Interviewer: The target is a PD-(D/E)XK endonuclease-like domain-containing protein from Candidatus Bipolaricaulota.
Target sequence: MLAERLDQFFQREERNRPRDYFYVSEVGKCPRQIYYSVKGFPRPPLDGLTARKLAVGDDAHRRLAQALFGMGVVVAAEVPMPPGSLFHGRCDTIVSLDGKNYVVEVKTAHPYSFDQMTSGPRRDHYLQLQLYLHYFRIPQGIVLAENKATQELKEFVVSLDRAEVDRVIRTFERLRQMIFAEDRLPPLPGQEEKRDWEFDQCRYCPYVPFCSEDVDVLPGRHAGTEPEPVLSVSDTERAGPRTLFDDPRQASARG
Starting binder, the first baseline: MDFQVLAKLIEGMNEEDYEKLYKLLIKLLRAIKKMIEEAEDDNDDDDDDDLDELRHIYQNLKLIIKFFKYYYQYYIQRRRRRR

Structure prediction before any mutation:
């Protein structure tokens, strides 16, 4: 009785509007997935269970941000990427610890994924943090991961790696030429595009129906918006402070 | 290609118009595929700009058909059935 009504209350359509820029959260994703996203292709509706799981991540972000403010270490919060950059996005916080500034990105993780984080953060989170370090001119950052089941914390200190940043920027400049200047669908990913993938992204891609060669394939209901090794969608796609009607730049990506 | 214009067009369609247009687009796609196959039999390994243009048209039409079907089935039919 109540459970079904709550699922219906939380269920929502995902808006995906065309744009002419990239999100920081798209670093490490399949080029075709990025193409469909920037062109405003529709995404499957967000079911109520998935929406509630994303809300747990949002609540954890809010709670940890409030704690960082209470500790008196926050220098800035929800800091947007500079104007004119190839990327749009907002980092969670910049903190000062022992006279040093750090860009801090908060991630929540399913317990299994949390336990697998032994030597560093997930590769896409690492590269996304590298972009913030570069554009904010801050030489180090922290990925702070919270276990969704236990609330245990892991932290990974990350130093700016100019070679990785230069590679990411070059990749996205090439994608900009292909997608926006030439209006071309990127080819299916090869080994070069997959080098940063820690999982098969096609299993969780909301745009699989558009990549299939079979035109009779029904649009996939993306059951895998909740991959255990891949964290929830809210963990990877962030814009500034959230409102129901805010930010046309990333409305559907926030789902 | 402006998929938002296509989305607005689809929002104005009833089911009968949708099914008629979808069937026509599939017939067109098949016709273009046949033209490509016939041209390929005639021109091995040539830098044929006309054939490359035809392949580009084929890929674009395929993407349009998939968008058309997906948008109608997930956003139009689902919304109407829930109401």
């Amino acid at each position: 009785m109540l459970a079904e009504r709550l699922d219906q209350f939380f269920q929502r359509e995902e808006r995906n509007r065309p744009r002419d820029y990239f999100y920081v959260s798209e670093v490490g994703k399949c080029p075709r997935q990025i193409y469909y996203s920037v062109k405003g292709f529709p995404r499957p509706p967000l079911d109520g269970l998935t929406a509630r799981k994303l809300a747990v991540g949002d609540d954890a972000h809010r709670r940890l941000a409030q704690a960082l403010f209470g500790m008196g270490v926050v220098v800035a919060a929800e800091v947007p990427m500079p104007p004119g950059s190839l990327f749009h996005g907002r980092c969670d916080t910049i903190v000062s610890l022992d006279g040093k500034n750090y860009v801090v990105e908060v991630k929540t993780a399913h317990p299994y994924s949390f336990d697998q984080m032994t030597s560093g953060p997930r590769r896409d989170h690492y590269l996304q943090l590298q972009l913030y370090l570069h554009y904010f001119r801050i030489p180090q950052g922290i990925v702070l991961a919270e276990n969704k089941a236990t609330q245990e914390l892991k932290e990974f200190v990350v130093s700016l790696d100019r070679a990785e940043v230069d590679r990411v920027i070059r990749t996205f400049e090439r994608l900009r030429q292909m997608i926006f200047a030439e209006d071309r669908l990127p080819p299916l990913p090869g080994q070069e595009e997959k080098r940063d993938w820690e999982f098969d992204q096609c299993r969780y891609c909301p745009y699989v129906p558009f990549c299939s060669e079979d035109v009779d394939v029904l649009p996939g209901r993306h059951a895998g918006t909740e991959p255990e090794p891949v964290l929830s969608v809210s963990d990877t796609e962030r814009a500034g402070p959230r409102t129901l009607f805010d930010d046309p730049r990333q409305a559907s990506a926030r789902g | 290609m402006d998929f938002q214009v296509l989305a607005k067009l689809i929002e104005g369609m009833n089911e009968e118009d949708y099914e008629k247009l979808y069937k026509l687009l599939i017939k067109l796609l098949r016709a273009i595929k046949k033209m490509i196959e016939e041209a390929e039999d005639d021109n091995d390994d040539d830098d044929d700009d006309d054939l490359d243009e035809l392949r580009h048209i084929y890929q674009n039409l395929k993407l349009i058909i998939k968008f058309f079907k997906y948008y109608y089935q997930y956003y139009i039919q689902r919304r109407r059935r829930r109401r």
The binding effects discussed here are plausible, but they and the structures behind them are computed, not measured. What verdict would you give L63I + Y70M + Y74W for binding the target?

Designer: Unfavourable; predicted binding goes down. All three residues sit on the binder's third helix. In the baseline, Leu63 rests on the target's Tyr35 and Phe41, Tyr74 covers its Pro45, and Tyr70 lies over a patch including Pro42, Pro44 and Phe210, with a side-chain hydrogen bond to the backbone of Arg43. The new design has no reliably predicted pose, so its contacts can't be read. Losing Tyr70's ring and hydroxyl may contribute, but the three swaps aren't separated. The baseline stays.

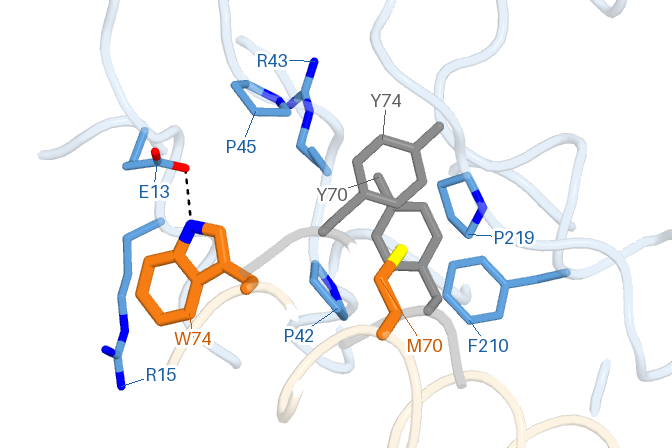
Y70M and Y74W in close-up, old side chains gray, new ones orange and target residues blue, including Pro42, Arg43, Pro45 and Phe210. Each close-up shows one of several predicted models, with close polar atoms joined by dashes; some don't hold up in repeat predictions, and the text doesn't count them.

Interviewer: In which direction does F67W + K69I + Y75F push binding?

Designer: Downward, by prediction. On helix 3, the binder's Phe67 packs against the target's Phe41, Pro42 and Phe210. Lys69 only grazes Val215, Asp216 and Leu218, and Tyr75 has no lasting contact in this pose. Again the new arrangement is too uncertain to interpret. K69I removes a positive charge near the target's Asp216, which may hurt, but no single swap can be blamed. The baseline is unchanged.

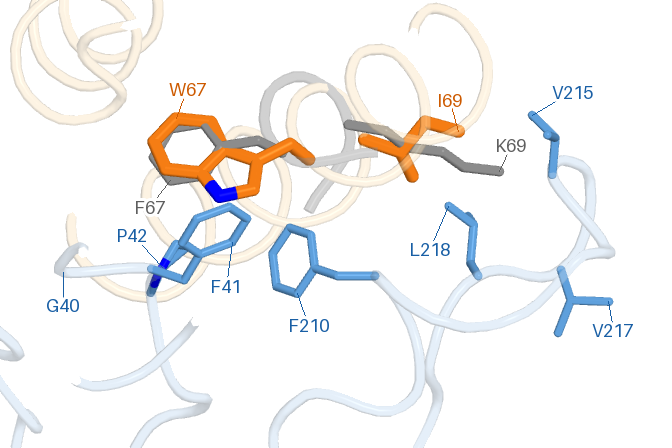
F67W and K69I in close-up, with target residues Phe41, Pro42, Phe210 and Val215 among those drawn.

Interviewer: Does the M1K variant show enhanced affinity over the baseline?

Designer: No, diminished, according to the model. Met1 is in the loop at the binder's start, where its backbone, not its side chain, hydrogen-bonds to the target's Asp183. A lysine might be expected to suit that acidic neighbour, yet the design is predicted to bind less well, and without a dependable pose the contacts don't explain why. Met1 stays.

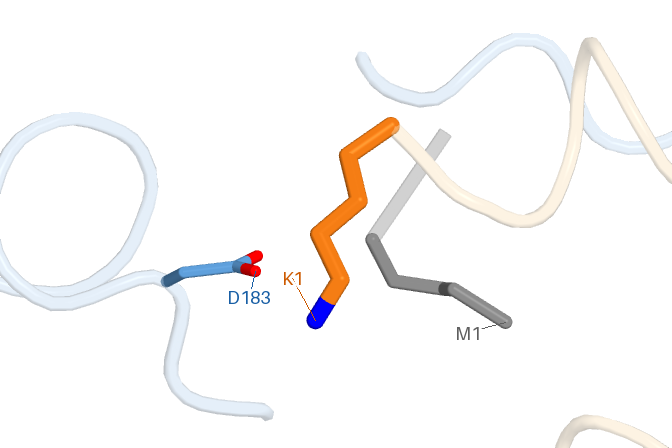
M1K laid onto the earlier design's pose, beside the target's Asp183.

Interviewer: I would appreciate it if you could let me know whether the F3Y + Q4G + I26L substitution tends to improve or spoil binding to the target.

Designer: It tends to improve it, and by a large predicted margin. On helix 1, Phe3 sits on the target's Phe41; Tyr3 keeps that contact and adds Lys39. Gln4 gives up its packing on Pro18 and its side-chain hydrogen bond to the backbone of Gly40, leaving Gly4 with only a slight touch on Pro18. On helix 2, residue 26 merely brushes Val215 before and after. Elsewhere, the binder's His56 gains a hydrogen bond to the backbone of Asp183, and Leu63 reaches Leu185. Tyr3's broader contact may help, but the swaps arrive together, so the credit is shared. All three carry forward as the new baseline.

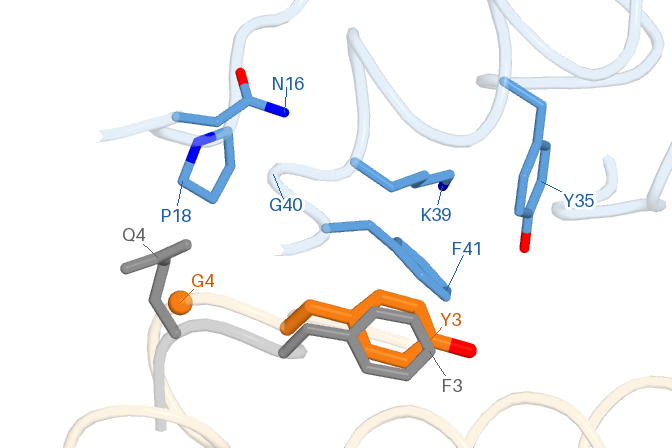
F3Y and Q4G in close-up, with the target's Pro18, Lys39, Gly40 and Phe41 among the residues drawn.

Interviewer: What verdict would you give L29Y on that baseline?

Designer: Favourable; predicted binding goes up. Leu29, on helix 2, packs on the target's Val215. Tyr29 keeps that contact and adds a hydrogen bond to Asp214, something leucine's side chain cannot do. That probably helps, though the whole pose shifts too: the binder's Glu11 and Tyr71 both engage the target's Arg15, while His56 loses its contacts around Asp183. Tyr29 joins the baseline.

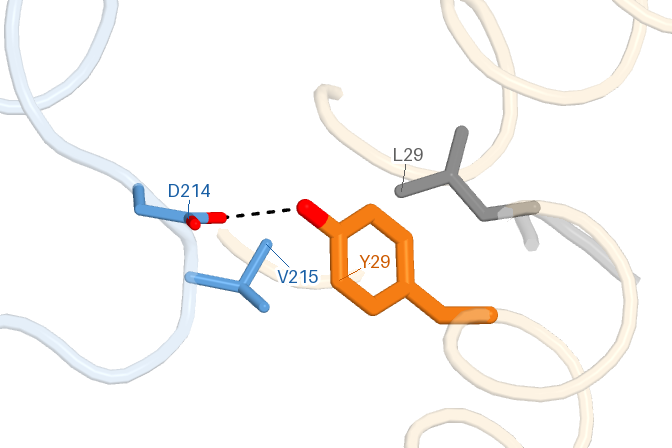
L29Y in close-up, with the target's Asp214 and Val215.

Interviewer: In which direction does F67V push binding?

Designer: Sharply downward in the prediction. Phe67 lies against the target's Phe41 and Pro42. Val67 still touches both, and Phe210 as well, so a simple list of neighbours doesn't show the problem. The likely cost is the lost aromatic ring, with less surface to offer this greasy patch. The pose also moves, dropping the links from Glu11 to Arg15 and from Tyr29 to Asp214. Phe67 is retained.

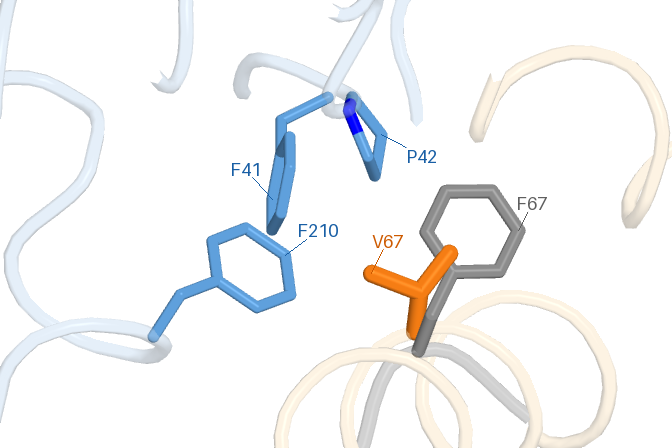
F67V, with the old binder laid onto the new pose, near the target's Phe41, Pro42 and Phe210.

Interviewer: Does the D41E + Y70F + Y74W variant show enhanced affinity over the baseline?

Designer: No, greatly diminished, by prediction. Residue 41, on helix 2, lacks a steady target contact either way. Phe70 holds on to the target's Phe210 and picks up Pro42 and Pro219, but loses Pro209. The clearest local loss is at 74: Tyr74 spans Pro42, Arg43, Pro44 and Pro45, whereas Trp74 just skims Glu13 and Pro45. That is a plausible cause, not an isolated one, since the pose shifts and the swaps are combined. None is kept.

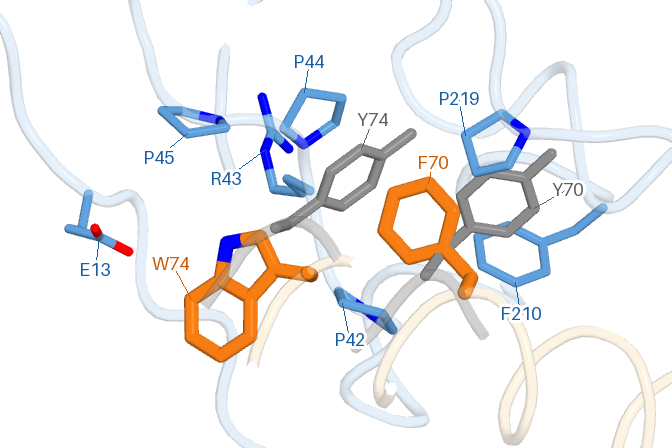
Y70F and Y74W in close-up, with the target's Glu13, Pro42, Pro45 and Phe210 among the residues drawn.

Interviewer: I would appreciate it if you could let me know whether Y70F alone tends to improve or spoil binding to the target.

Designer: It tends to improve it, the model says. Tyr70 packs on the target's Pro209 and Phe210; Phe70 keeps both and extends to Val217, Leu218 and Pro219. A ring without a hydroxyl probably suits such nonpolar surroundings. In the shifted pose, the binder's Lys62 also pairs with Glu213, and Lys66 and Lys69 gain backbone hydrogen bonds, at the price of Tyr29's bond to Asp214. So Y70F alone doesn't account for the previous design's loss. Phe70 enters the baseline.

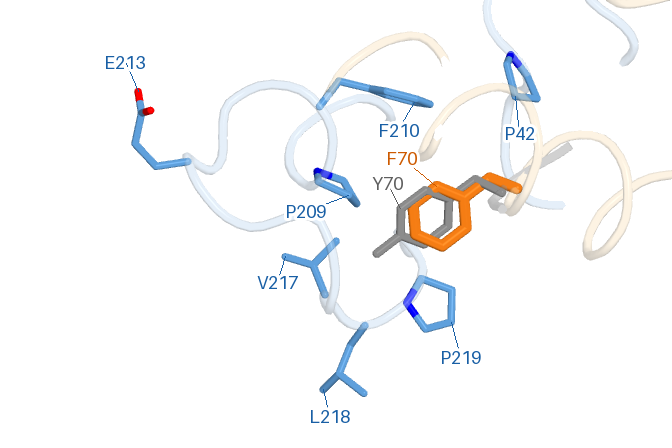
Y70F in close-up, with the target's Pro209, Phe210, Val217, Leu218 and Pro219 among the residues drawn.

Interviewer: What verdict would you give R83Q?

Designer: Neutral; predicted binding is flat. Residue 83 is the binder's last, in a loop, with no steady target contact before or after. Removing its positive charge therefore seems to matter little. Arg83 stays.

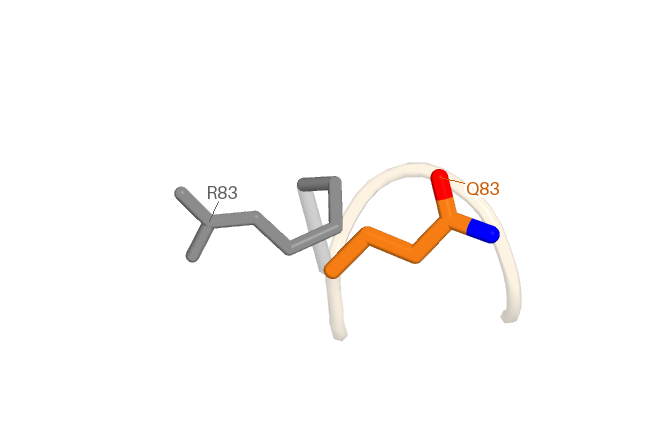
R83Q at the end of the binder, with no target residue close enough to draw.

Interviewer: In which direction does K69D push binding?

Designer: Strongly downward, as predicted. Lys69's side chain hydrogen-bonds to the backbone of the target's Val215 and Val217. Asp69 makes no steady contact, and neighbouring Lys62 and Lys66 each lose a backbone hydrogen bond as the pose shifts. A shorter side chain with negative charge, near the target's Asp216, is a likely poor fit. Lys69 remains.

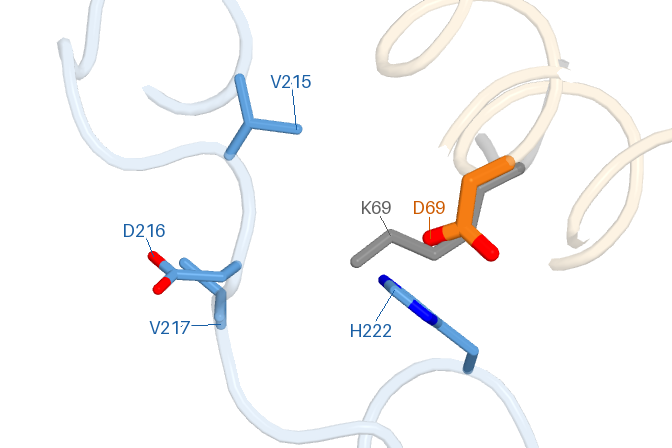
K69D in close-up, with the target's Val215, Asp216, Val217 and His222.

Interviewer: Does the K62R variant show enhanced affinity over the baseline?

Designer: No, comparable, by prediction. Lys62 forms a salt bridge with the target's Glu213, hydrogen-bonds to its backbone and packs on Val215. Arg62 still packs against both residues, though those polar links are no longer seen. Keeping a positive charge beside Glu213 may be enough to hold binding level. The baseline keeps Lys62.

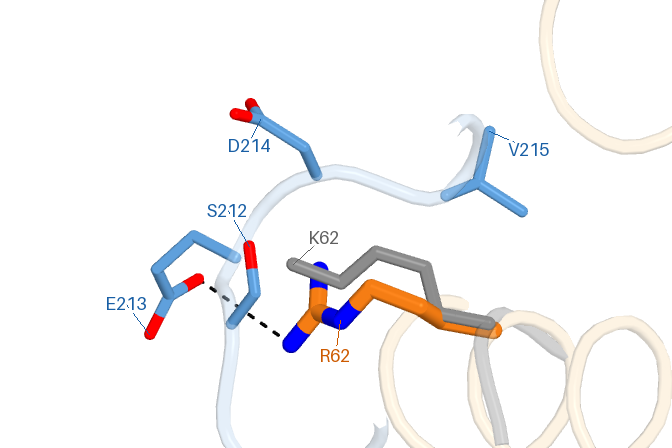
K62R in close-up, with the target's Ser212, Glu213, Asp214 and Val215.

Interviewer: I would appreciate it if you could let me know whether I32T + H56Y + K69D tends to improve or spoil binding to the target.

Designer: It tends to spoil it, with a large predicted drop. Ile32 and His56 have no steady target contact in the baseline, while Lys69 holds the backbone of Val215 and Val217. No trustworthy pose emerges for the new design. K69D alone already brings a large predicted loss, so it probably contributes here; what the other two add is unknown. All three are dropped.

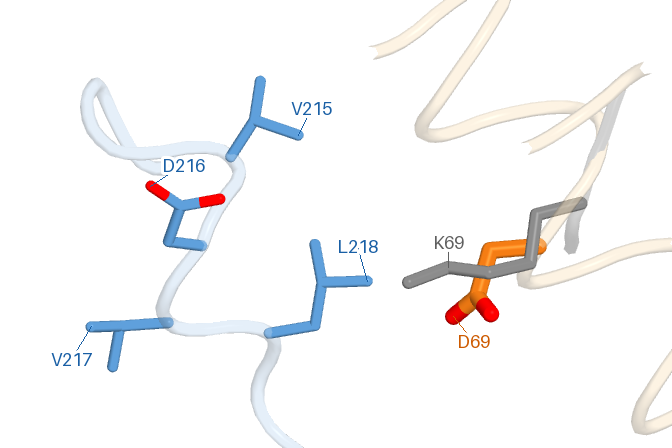
K69D in close-up, with the target's Val215, Asp216, Val217 and Leu218.

Interviewer: What verdict would you give D2N?

Designer: Neutral; binding is predicted to hold level. Residue 2 lies in the binder's opening loop and has no steady target contact as either aspartate or asparagine. The swap removes a charge but barely alters size, and nothing on the target appears to depend on it. Asp2 stays.

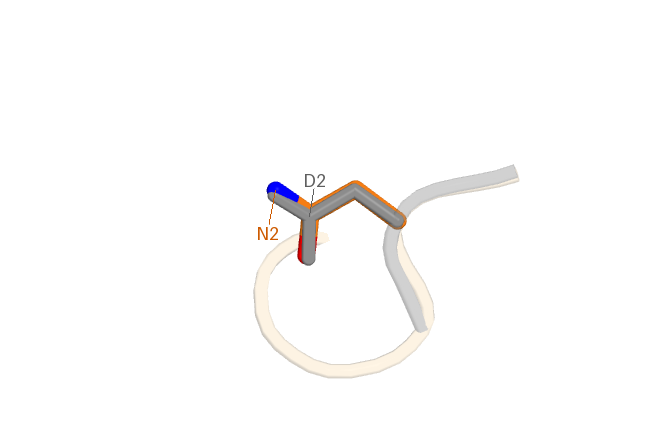
D2N in the opening loop, with no target residue close enough to draw.

Interviewer: In which direction does F67I push binding?

Designer: Well downward, in the model's estimate. Phe67 is packed on the target's Phe41 and Pro42, and with isoleucine the pose is no longer dependable. As with valine at this position, losing the aromatic ring is the likeliest reason. Phe67 stays in the baseline.

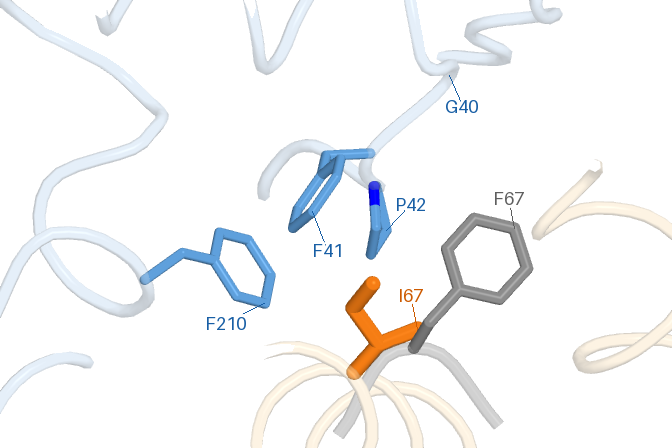
F67I in close-up, with the target's Gly40, Phe41, Pro42 and Phe210.

Interviewer: Does the Q59T + F67I + Y74R variant show enhanced affinity over the baseline?

Designer: No, it is predicted to be much diminished. Thr59 now packs on the target's Leu185, where Gln59 only skimmed Glu213, and Ile67 still touches Phe41 and Pro42. Tyr74 gives up Pro42, Arg43, Pro44, Pro219 and a hydrogen bond to the backbone of Gly220; Arg74 offers a salt bridge to Glu13 and packing on Pro45 instead. F67I is costly by itself, so it probably accounts for part of the loss, but the share due to Y74R is unresolved. The baseline is untouched.

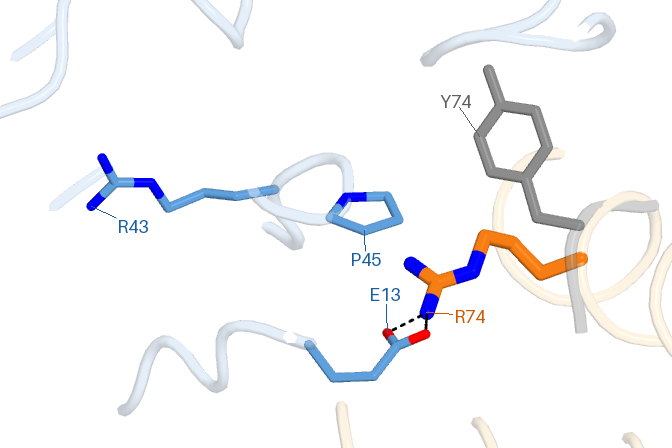
Y74R, with the old binder laid onto the new pose, near the target's Glu13, Arg43 and Pro45.

Interviewer: I would appreciate it if you could let me know whether Y75F tends to improve or spoil binding to the target.

Designer: It tends to spoil it, and the predicted loss is large. In this baseline, Tyr75 packs on the target's Glu13, Arg15 and Pro42, and its side chain hydrogen-bonds to the backbone of Glu14, Asn16 and Arg43. Phe75 keeps only Pro42. Without a hydroxyl it can't make those hydrogen bonds, which is the probable reason. Tyr75 is kept.

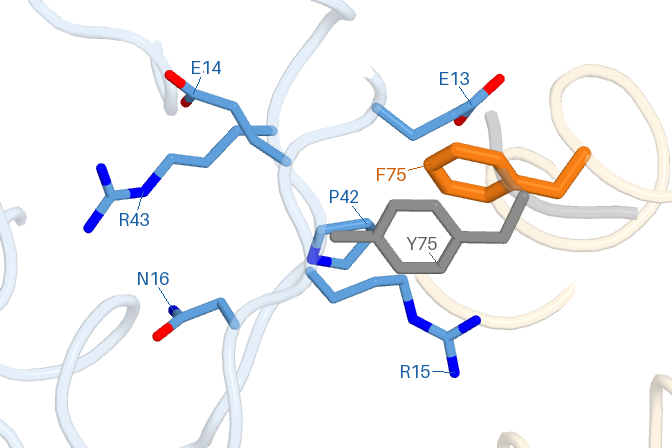
Y75F in close-up, with the target's Glu13, Glu14, Arg15, Asn16, Pro42 and Arg43.

Interviewer: What verdict would you give K66M?

Designer: Unfavourable; predicted binding goes down. Lys66 packs on the target's Phe210 and Val215 while its side chain hydrogen-bonds to the backbone of Pro209, Ser212 and Asp214. Met66 preserves the packing but none of those bonds, so the missing polar end is the likely cost. Lys66 stays.

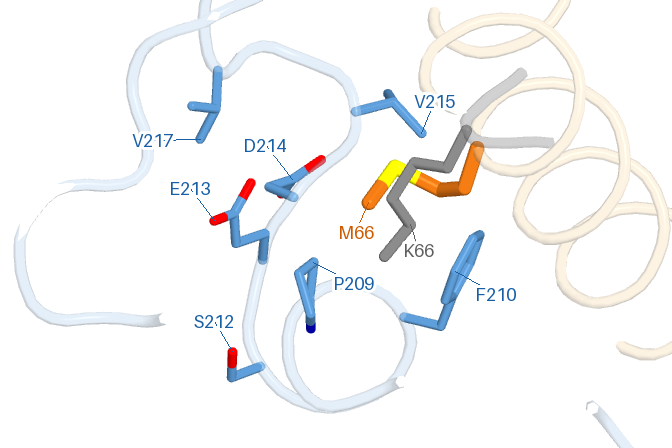
K66M in close-up, with the target's Pro209, Phe210, Ser212, Asp214 and Val215 among the residues drawn.

Interviewer: In which direction does Q73I push binding?

Designer: Nowhere; it is predicted to stay put. Gln73, on helix 3, just brushes the target's Pro219, and Ile73 has no steady contact. With so little at stake, the flat result is unsurprising. Gln73 stays.

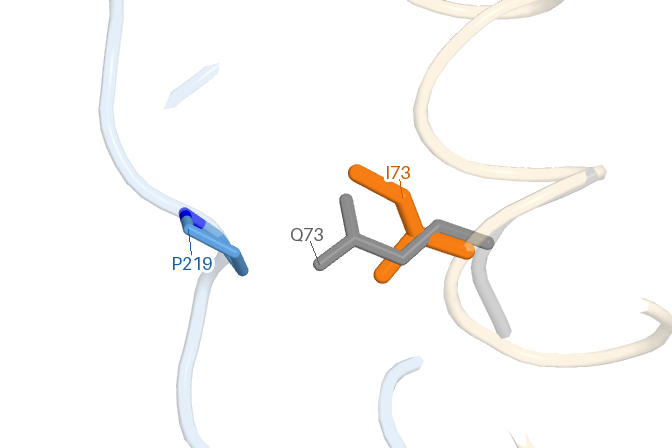
Q73I in close-up, near the target's Pro219.

Interviewer: So which design finishes as the overall best?

Designer: The one carrying F3Y + Q4G + I26L + L29Y + Y70F, predicted to bind far better than the starting design.
Final sequence: MDYGVLAKLIEGMNEEDYEKLYKLLLKLYRAIKKMIEEAEDDNDDDDDDDLDELRHIYQNLKLIIKFFKFYYQYYIQRRRRRR

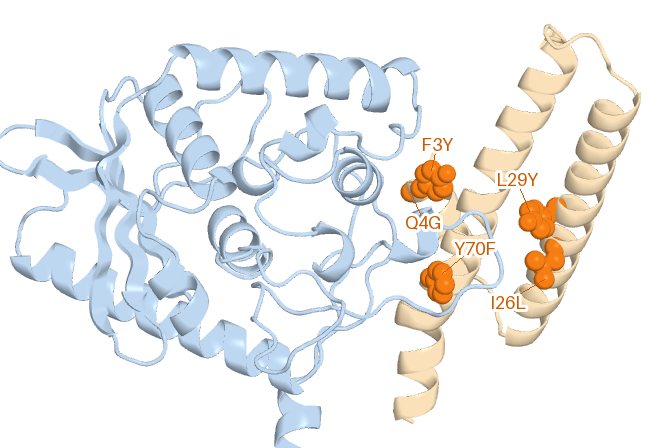
The whole final complex, with the target pale blue, the binder pale orange, and side chains that differ from the start as orange spheres.

Interviewer: What does this target want from a binder?

Designer: The predictions favor a third helix that mixes aromatic rings with lysines. Position 67 wants phenylalanine against the target's Phe41 and Pro42; valine and isoleucine each cost a lot, and tryptophan was tried only in company. Position 70 favors phenylalanine over tyrosine, beside Phe210 and Val217. Position 75 wants tyrosine, because its hydroxyl serves the target's backbone near Arg43. Tyrosine also looks the safer choice at 74, though its replacements were never tested alone.

Lysines at 66 and 69 suit the exposed backbone from Pro209 to Val217, and aspartate at 69 is best avoided. Position 62 tolerates lysine or arginine near Glu213. On helix 2, tyrosine at 29 is favored over leucine, although its bond to Asp214 doesn't persist in the final pose. Tyrosine at 3 comes with a gain it shares with Q4G and I26L. Methionine at 1 is better left alone, for reasons the contacts don't reveal. Positions 2, 73 and 83 look permissive for the swaps tried.